The target was the YlbF family regulator from Senegalia massiliensis.

Target sequence: MKLLSNSTLDIARELGKTIQDSEEYIEYIKSQEEYYNDSNTMKLKSKLDEKTKLYNKLLVEGQKTDIKNISLEIKELNKKLLKEKKYTNYIKCKSKVEKTIKNVDNILEYYTGISNSKGCNGCKK

Starting minibinder sequence: QSRFFASRLSEEEVEELIRRTMERNPDVDEEEAKEILSDEEVQLALEGMSGDEKVAYIIILALDA

Modelled complex:
């Protein structure tokens, strides 16, 4: 005898545990630790984030002073960051897990006919 | 190559990014934005960015093309 909500949630918990035990999730967690612990990579990412926020602020305010210089810095920082193996490995490992989660979302949409856009883009639609 | 994620963005995600980009800066051409978004190195860079960062980066690439 099963109550729909209890049985369904038990299966969902098993799915979550299966993902946690997968090689791709374990690699993602390891890559995250290596990335966060690499000071050079973290400094590059922090600087890129800072410049990108400044660029967006200047665009909204309509200030054209230094926009070109900031654009060049962003391009250069991105180029440097993509050469950091700990960054690119983290991004690739994270993307594998995100693809698995998206595939689960797609399966649920297929069988229920109900779309959950929160899982597709996270916050934008 | 099982690890290849060259086209991680869905068609809907690409269209939304292009729409937001052109809304932020009308000088960006739709076909140019599609070409930019097809580049594997750009896709990898975008995967590490938030939505607002993605739009800014696409504008920068388009204006420096």
């Amino acid at each position: 005898m099963k109550l729909l909500s209890n049985s369904t949630l038990d299966i969902a918990r098993e799915l979550g545990k299966t993902i946690q035990d997968s090689e791709e999730y374990i690699e993602y967690i390891k890559s995250q630790e290596e990335y966060y612990n690499d000071s050079n990579t973290m400094k590059l990412k922090s600087k890129l984030d800072e410049k990108t926020k400044l660029y967006n602020k200047l665009l909204v305010e309509g200030q054209k002073t230094d926009i070109k210089n900031i654009s060049l810095e962003i391009k250069e920082l991105n180029k440097k960051l993509l050469k950091e193996k700990k960054y690119t490995n983290y991004i690739k490992c994270k993307s594998k897990v995100e693809k698995t989660i998206k595939n689960v979302d797609n399966i649920l949409e297929y069988y229920t006919g109900i779309s959950n856009s929160k899982g597709c883009n996270g916050c934008k639609k | 190559q099982s690890r290849f994620f060259a086209s991680r963005l869905s068609e809907e995600e690409v269209e939304e990014l292009i729409r937001r980009t052109m809304e932020r800066n009308p000088d960006v051409d739709e076909e140019e934005a599609k070409e930019i978004l097809s580049d594997e190195e750009v896709q990898l860079a975008l995967e590490g960015m938030s939505g607002d960062e993605k739009v800014a980066y696409i504008i920068i690439l388009a204006l420096d093309a």

All structures and effects on binding described here were predicted by computation, and none was measured.

## Variant 1: A56W

The starting design served as the first baseline. A56W replaced the binder's Ala56, a small residue in helix 4 that rested against the target's Tyr55. Predicted affinity decreased, and the replacement was dropped. No reliable binding pose emerged, possibly because a snug spot suited to a methyl group had no room for tryptophan's double ring.

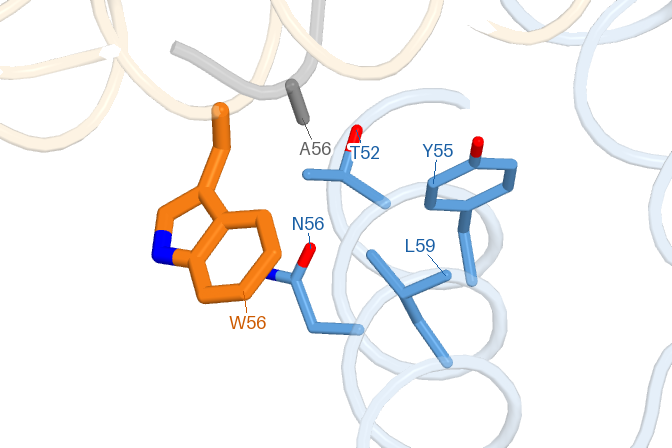
A56W near the target's Thr52, Tyr55, Asn56 and Leu59, with the old side chain gray, the new one orange and target residues blue. The close-ups each come from a single predicted structure, whose polar contacts are dashed; the text counts only contacts that most of the models share.

## Variant 2: E47R + A56G

The binder's Glu47, in helix 3, hydrogen-bonded to the target's Ser95, while Ala56 lay against the target's Tyr55. With E47R + A56G, predicted binding was reduced, so the baseline stayed. The model could not place this binder with confidence. Glycine removes the methyl group and tends to loosen a helix, which may have mattered, but the simultaneous charge reversal left the cause open.

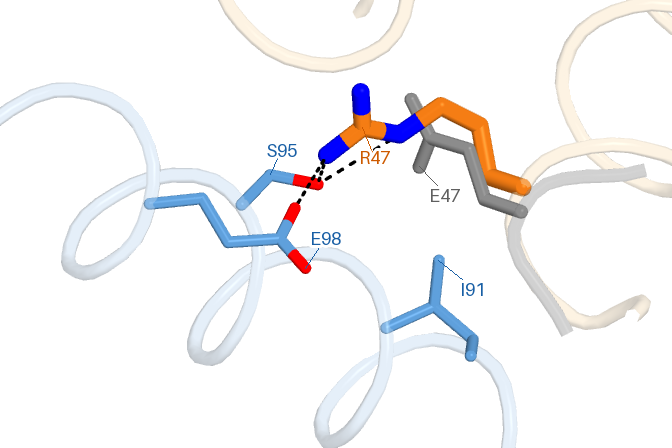
E47R beside the target's Ile91, Ser95 and Glu98.

## Variant 3: E47S + Y57H

E47S shortened the binder's hydrogen-bonding partner for the target's Ser95. Y57H replaced the helix 4 tyrosine that covered the target's Ile74 and Asn78. The variant ranked far lower and was discarded. Its pose was uncertain. Histidine is smaller and more polar than tyrosine and might cover isoleucine poorly, although serine's shorter reach could also have contributed.

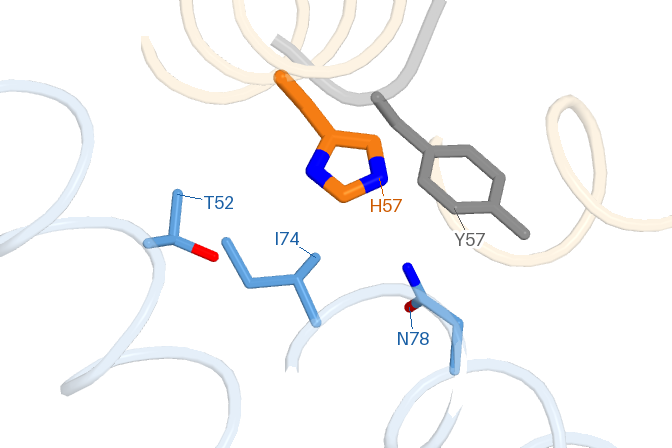
Y57H with the target's Thr52, Ile74 and Asn78.

## Variant 4: F5E

F5E put an acid in place of the binder's Phe5, a loop residue lying against the target's Lys99. Predicted binding was essentially unchanged, and phenylalanine was retained.

Glu5 found no lasting partner. Elsewhere, the binder's Arg24 lost its hydrogen bond to the target's Asn56. The binder's Asp64 traded its salt bridge with the target's Lys75 for a backbone hydrogen bond to that residue and a hydrogen bond to the target's Ser71. The Phe5 contact therefore seemed dispensable.

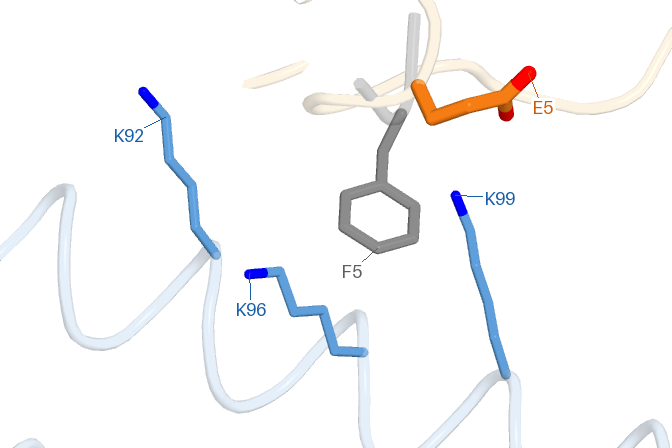
F5E near the target's Lys92, Lys96 and Lys99.

## Variant 5: D64E

The binder's Asp64, at the end of helix 4, formed salt bridges with the target's Lys68 and Lys75 and also leaned on Lys75. D64E lengthened it by a methylene group. The variant ranked about level with the baseline, which was kept. Glu64 lost the salt bridges but touched the target's Ser71 and made a backbone hydrogen bond with Lys75, perhaps a roughly even exchange.

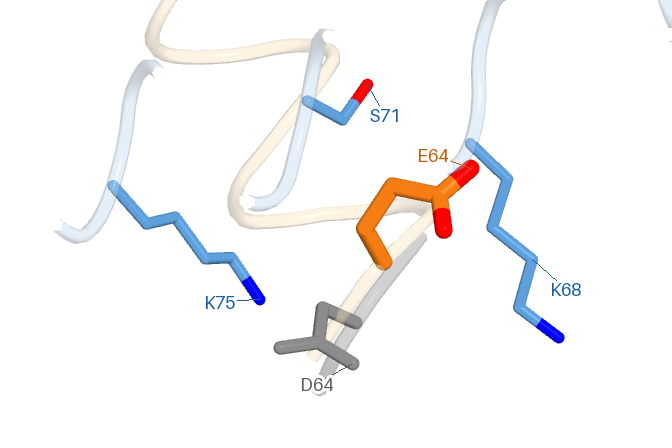
D64E among the target's Lys68, Ser71 and Lys75.

## Variant 6: F5K + G48A

F5K replaced the binder ring that touched the target's Lys99. G48A added a methyl group to Gly48 in helix 3, whose backbone hydrogen-bonded to the target's Lys45. Predicted binding was weaker, and neither replacement was kept.

No dependable pose was found. The methyl group may have obstructed a close backbone approach, or the new lysine may have been repelled by the target's nearby lysines. The pairing could not separate these possibilities.

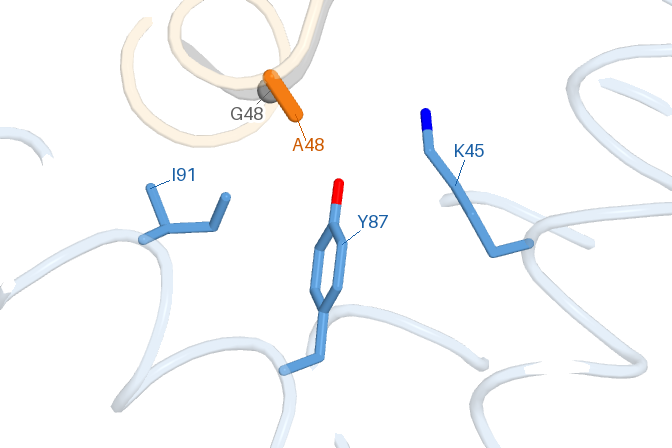
G48A with the target's Lys45, Tyr87 and Ile91.

## Variant 7: E13W + E47R

E13W changed a helix 1 residue with no regular target contact, and E47R replaced the binder's hydrogen-bonding partner for the target's Ser95. Predicted affinity hardly moved, leaving the baseline in place.

The binder shifted its pose, with Arg47 resting against Ser95 and Trp13 still making no lasting contact. Arginine could apparently be accommodated here, which cast more suspicion on A56G in variant 2 without isolating it.

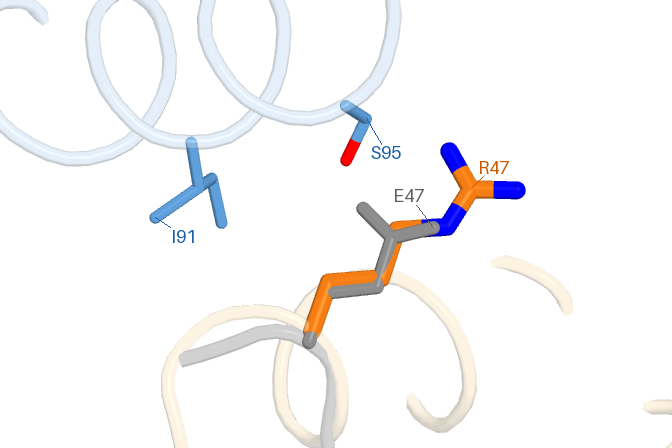
E47R next to the target's Ile91 and Ser95.

## Variant 8: E12M + D64N

The binder's Glu12, in helix 1, had no consistent target partner, whereas Asp64 paired with the target's Lys68 and Lys75. E12M + D64N neutralized both acids. This variant ranked lower and was set aside.

Its placement was unreliable. Losing negative charge near the lysines was a plausible cause, since Glu64 had preserved that charge even without salt bridges. An effect of Met12 could not be excluded.

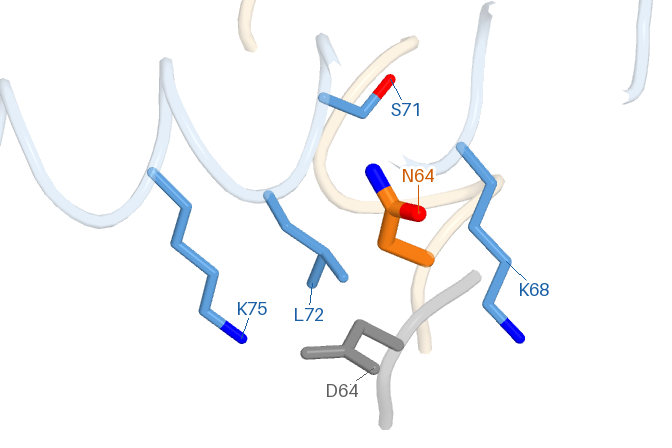
D64N near the target's Lys68, Ser71, Leu72 and Lys75.

## Variant 9: Y57K + L61M

Y57K + L61M altered two residues in the binder's helix 4. Tyr57 lay across the target's Ile74 and Asn78, and Leu61 only grazed the target's Lys75. Predicted affinity decreased sharply, so the baseline stood.

The complex had no trustworthy pose. Lysine offered a flexible, charged chain where a broad ring had been. Both variants lacking Tyr57 had fared very poorly, suggesting that the ring mattered, though each carried another replacement.

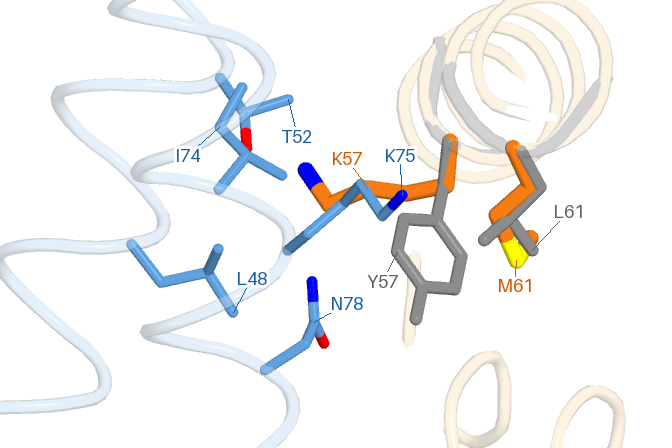
Y57K + L61M laid onto the baseline's pose, with the target's Leu48, Thr52, Ile74, Lys75 and Asn78.

## Variant 10: R3Q + L44F

R3Q changed a binder loop residue with no stable target contact. L44F enlarged Leu44 in helix 3, which nestled among the target's Leu82, Thr88, Ile91 and Lys92. Predicted binding was improved, and this variant became the baseline.

Phe44 kept the same neighbors, Gln3 made no regular contact, and the binder's Arg24 now touched the target's Leu59. The larger ring probably filled this mostly nonpolar patch better, although removing a positive charge near a lysine-rich target might also have helped.

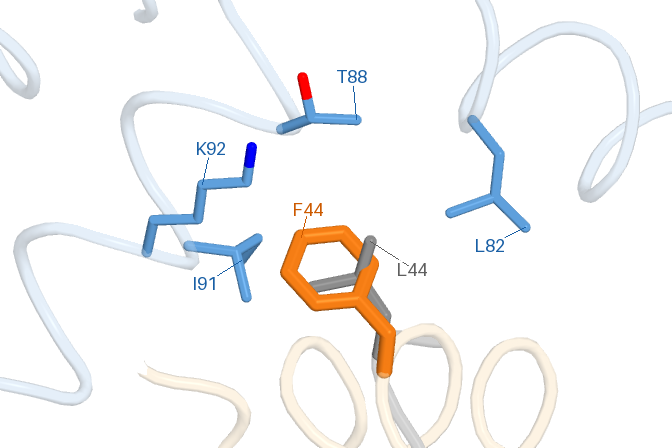
L44F among the target's Leu82, Thr88, Ile91 and Lys92.

## Variant 11: E12Q + F44K

E12Q neutralized the binder's noncontacting Glu12, while F44K replaced the ring seated against the target's Leu82, Thr88, Ile91 and Lys92. Predicted binding was much weaker, and both were rejected. No convincing pose remained. The likelier cause was Lys44, which would bring a charge onto nonpolar surface and close to the target's own Lys92.

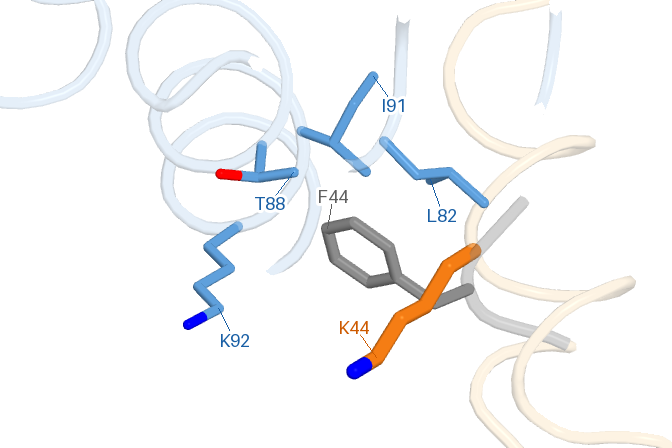
F44K with the target's Leu82, Thr88, Ile91 and Lys92.

## Variant 12: F5A + E40D

F5A + E40D shortened the binder's Phe5 in the loop and Glu40 in helix 3, neither of which consistently touched the target in the current baseline. The ranking stayed about the same, and the pair was not adopted. Both new residues also lacked regular contacts, though the binder's Glu47 gained one with the target's Ile91. Again, the ring at position 5 appeared to contribute little.

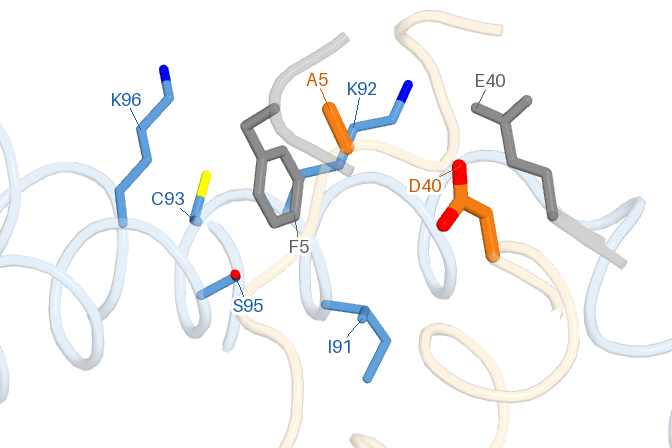
F5A + E40D, shown with the target's Ile91, Lys92, Cys93, Ser95 and Lys96.

## Variant 13: S7Y + E47L

S7Y enlarged a binder loop serine that just brushed the target's Ser95. E47L replaced Glu47, which hydrogen-bonded to Ser95 but also sat near the target's like-charged Glu98. Predicted affinity increased, and both replacements entered the baseline.

Tyr7 lay against the target's Lys92 and Lys96, and Leu47 against its Ile91. The binder's Tyr57 and Leu61 picked up contacts with the target's Ile74 and Lys75, respectively, while Arg24 left the target's Leu59. An aromatic ring suits the hydrocarbon stems of lysines, and leucine offered nonpolar contact without charge repulsion. Either or both could have explained the gain.

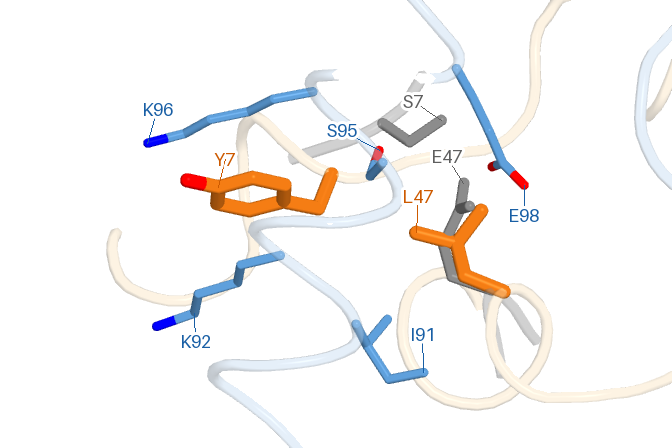
S7Y + E47L beside the target's Ile91, Lys92, Ser95, Lys96 and Glu98.

## Variant 14: E53Q

The binder's Glu53, in helix 4, touched the target's Thr52 and lay close to another acid, the target's Asp49. E53Q exchanged its carboxylate for an amide. Predicted binding was stronger, making this the new baseline.

Gln53 stayed against Thr52 and formed a hydrogen bond with Asp49, although the binder's Leu61 lost contact with the target's Lys75. The benefit belonged to this single replacement, most likely because it turned repulsion into attraction with almost no change in size.

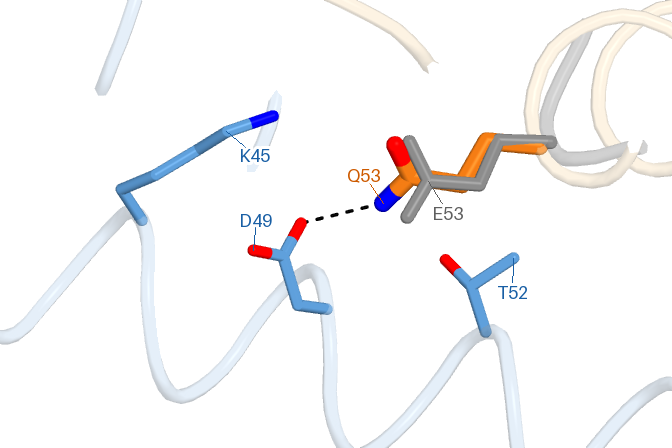
E53Q with the target's Lys45, Asp49 and Thr52.

## Variant 15: I59V

I59V removed one carbon from the binder's Ile59, a helix 4 residue only marginally in contact with the target's Tyr55. The variant ranked much lower, and isoleucine stayed. The model produced no assured pose, and so faint a contact did not explain so large a loss.

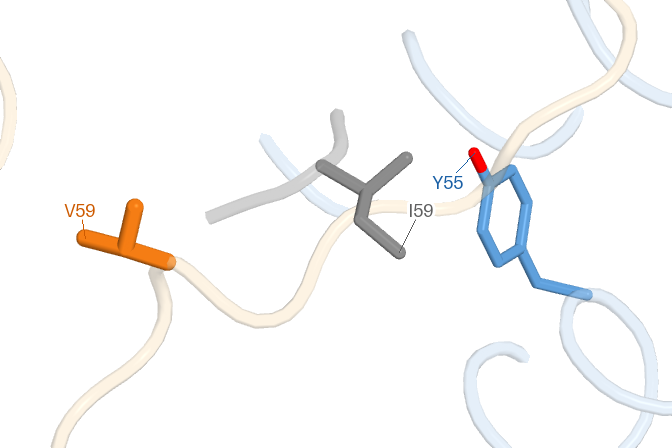
I59V laid onto the baseline's pose, near the target's Tyr55.

## Variant 16: K54R + I59A

K54R + I59A changed two residues in the binder's helix 4: Lys54, which had no lasting target contact, and Ile59, which skimmed the target's Tyr55. Predicted affinity increased, and the pair was carried forward.

Arg54 remained without a partner, and Ala59 still only skimmed Tyr55. The binder's Leu61 regained the target's Lys75, while Arg24 lost its hydrogen bond to the target's Asn56. These contacts offered no clear explanation. Size alone could not account for the different results with valine and alanine. Alanine favors helices more than the branched isoleucine and valine do, which may have helped, but its effect was not separated from that of Arg54.

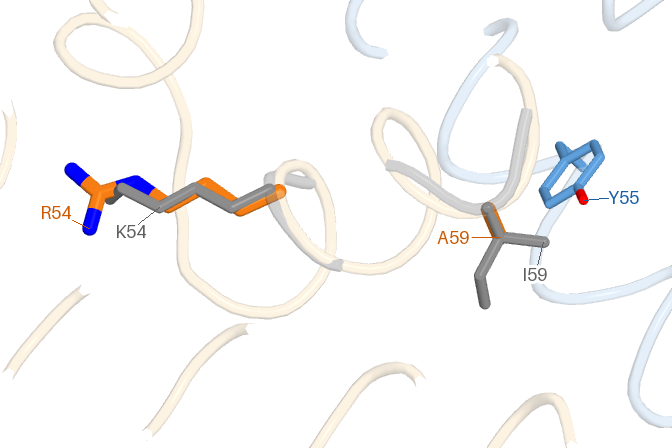
K54R + I59A, shown with the target's Tyr55.

## Variant 17: T21V

T21V swapped a hydroxyl for a methyl group at the binder's Thr21, a helix 1 residue without a regular target partner. Predicted binding was practically unchanged, so the baseline remained. Val21 made no lasting contact either, as might be expected for a similarly shaped side chain away from the interface.

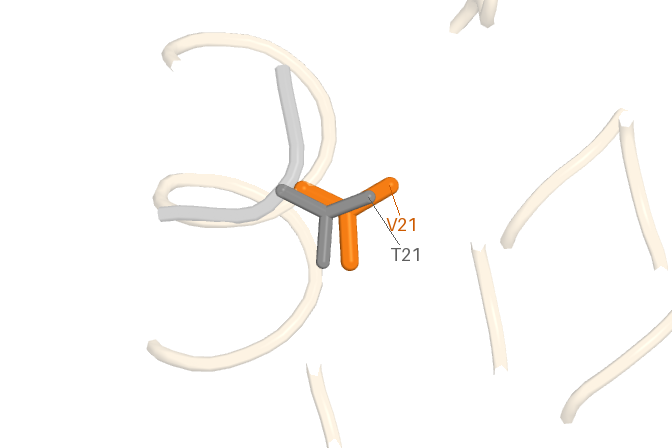
T21V, with no target residue near enough to be drawn.

## Variant 18: F44Q + D64Y

F44Q replaced the binder ring lodged among the target's Leu82, Thr88, Ile91 and Lys92. D64Y replaced the acid paired with the target's Lys75. Predicted binding was greatly reduced, and the variant was dropped.

The pose shifted. Gln44 retained only Leu82, Tyr64 lay against the target's Ile67 and Ser71, and the binder's Ala6 lost a backbone hydrogen bond to the target's Lys99. As with F44K, a polar side chain probably suited the patch poorly, though losing the acid at position 64 may have added to the decline.

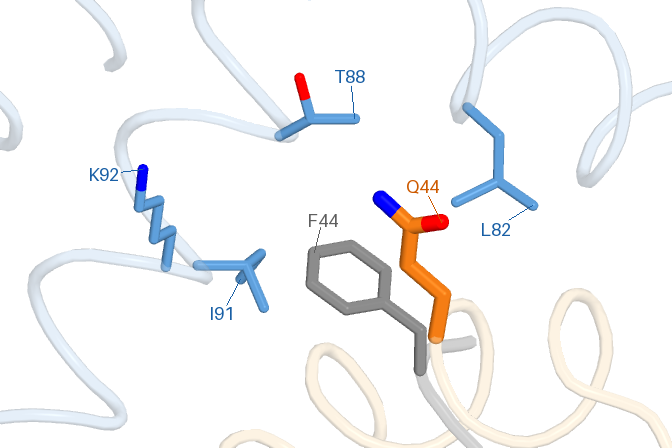
F44Q among the target's Leu82, Thr88, Ile91 and Lys92.

## Variant 19: E35R

E35R reversed the charge of the binder's Glu35, in helix 2, which made no sustained target contact. The variant ranked about equally and was not taken up. Arg35 likewise found no partner, and the backbone hydrogen bond between the binder's Ala6 and the target's Lys99 disappeared. Position 35 was probably too distant for its charge to matter much.

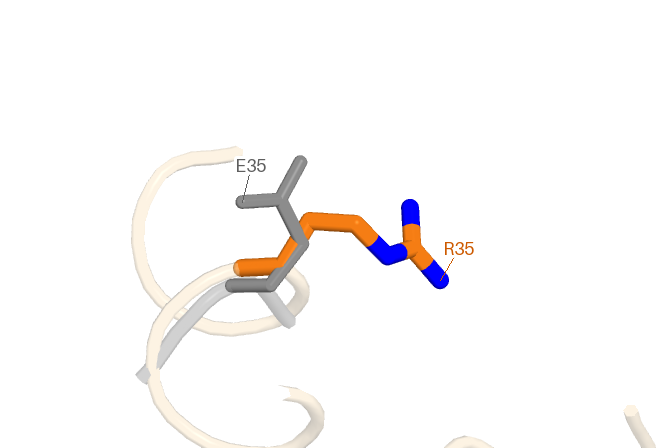
E35R, with no target residue within drawing range.

## The final design

The best design was variant 16, which had accumulated R3Q + S7Y + L44F + E47L + E53Q + K54R + I59A. It ranked far higher than the start, and its interface was predicted with confidence.

Final sequence: QSQFFAYRLSEEEVEELIRRTMERNPDVDEEEAKEILSDEEVQFALLGMSGDQRVAYIAILALDA

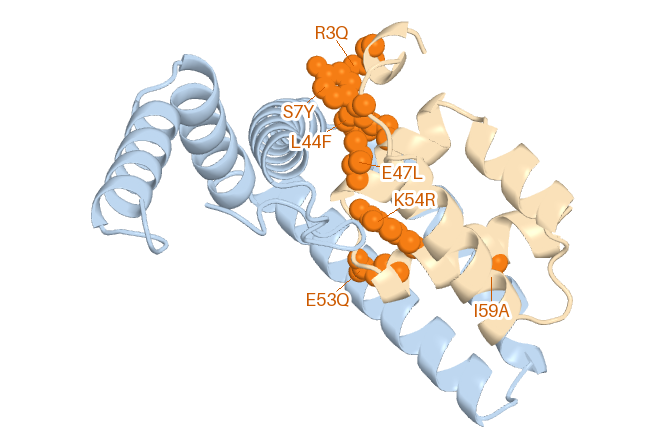
The whole final complex, with the target pale blue, the binder pale orange and side chains differing from the start as orange spheres.

## What the predictions favored

Binder helices 3 and 4 carried most of the interface. In helix 3, the predictions favored a large hydrophobic residue at position 44, with phenylalanine against the target's Leu82, Thr88, Ile91 and Lys92. Leu47 extended that coverage on Ile91, and Glu41 rested on Leu82. Gly48 made a backbone hydrogen bond to the target's Lys45.

In helix 4, the clearest preference was for a neutral hydrogen-bond donor at position 53, facing the target's Asp49. The favored design also kept small Ala56 against the target's Tyr55, aromatic Tyr57 against its Asn78, and an acid at position 64 near its Lys75. Leu61 touched Lys75, and Ile60, which was never varied, spanned the target's Tyr55, Ser71, Ile74 and Lys75.

In the binder's opening loop, Tyr7 finally lay against the target's Lys92 and Ser95, Gln3 hydrogen-bonded to Lys92, and the Ala6 backbone bonded to the target's Lys99.

The predictions argued against an acid at binder position 53, tryptophan at 56 and, for unclear reasons, valine at 59. On the less direct evidence of paired replacements, they also disfavored polar or charged residues at 44, glycine at 56, alanine at 48, and loss of either Tyr57 or the negative charge at 64.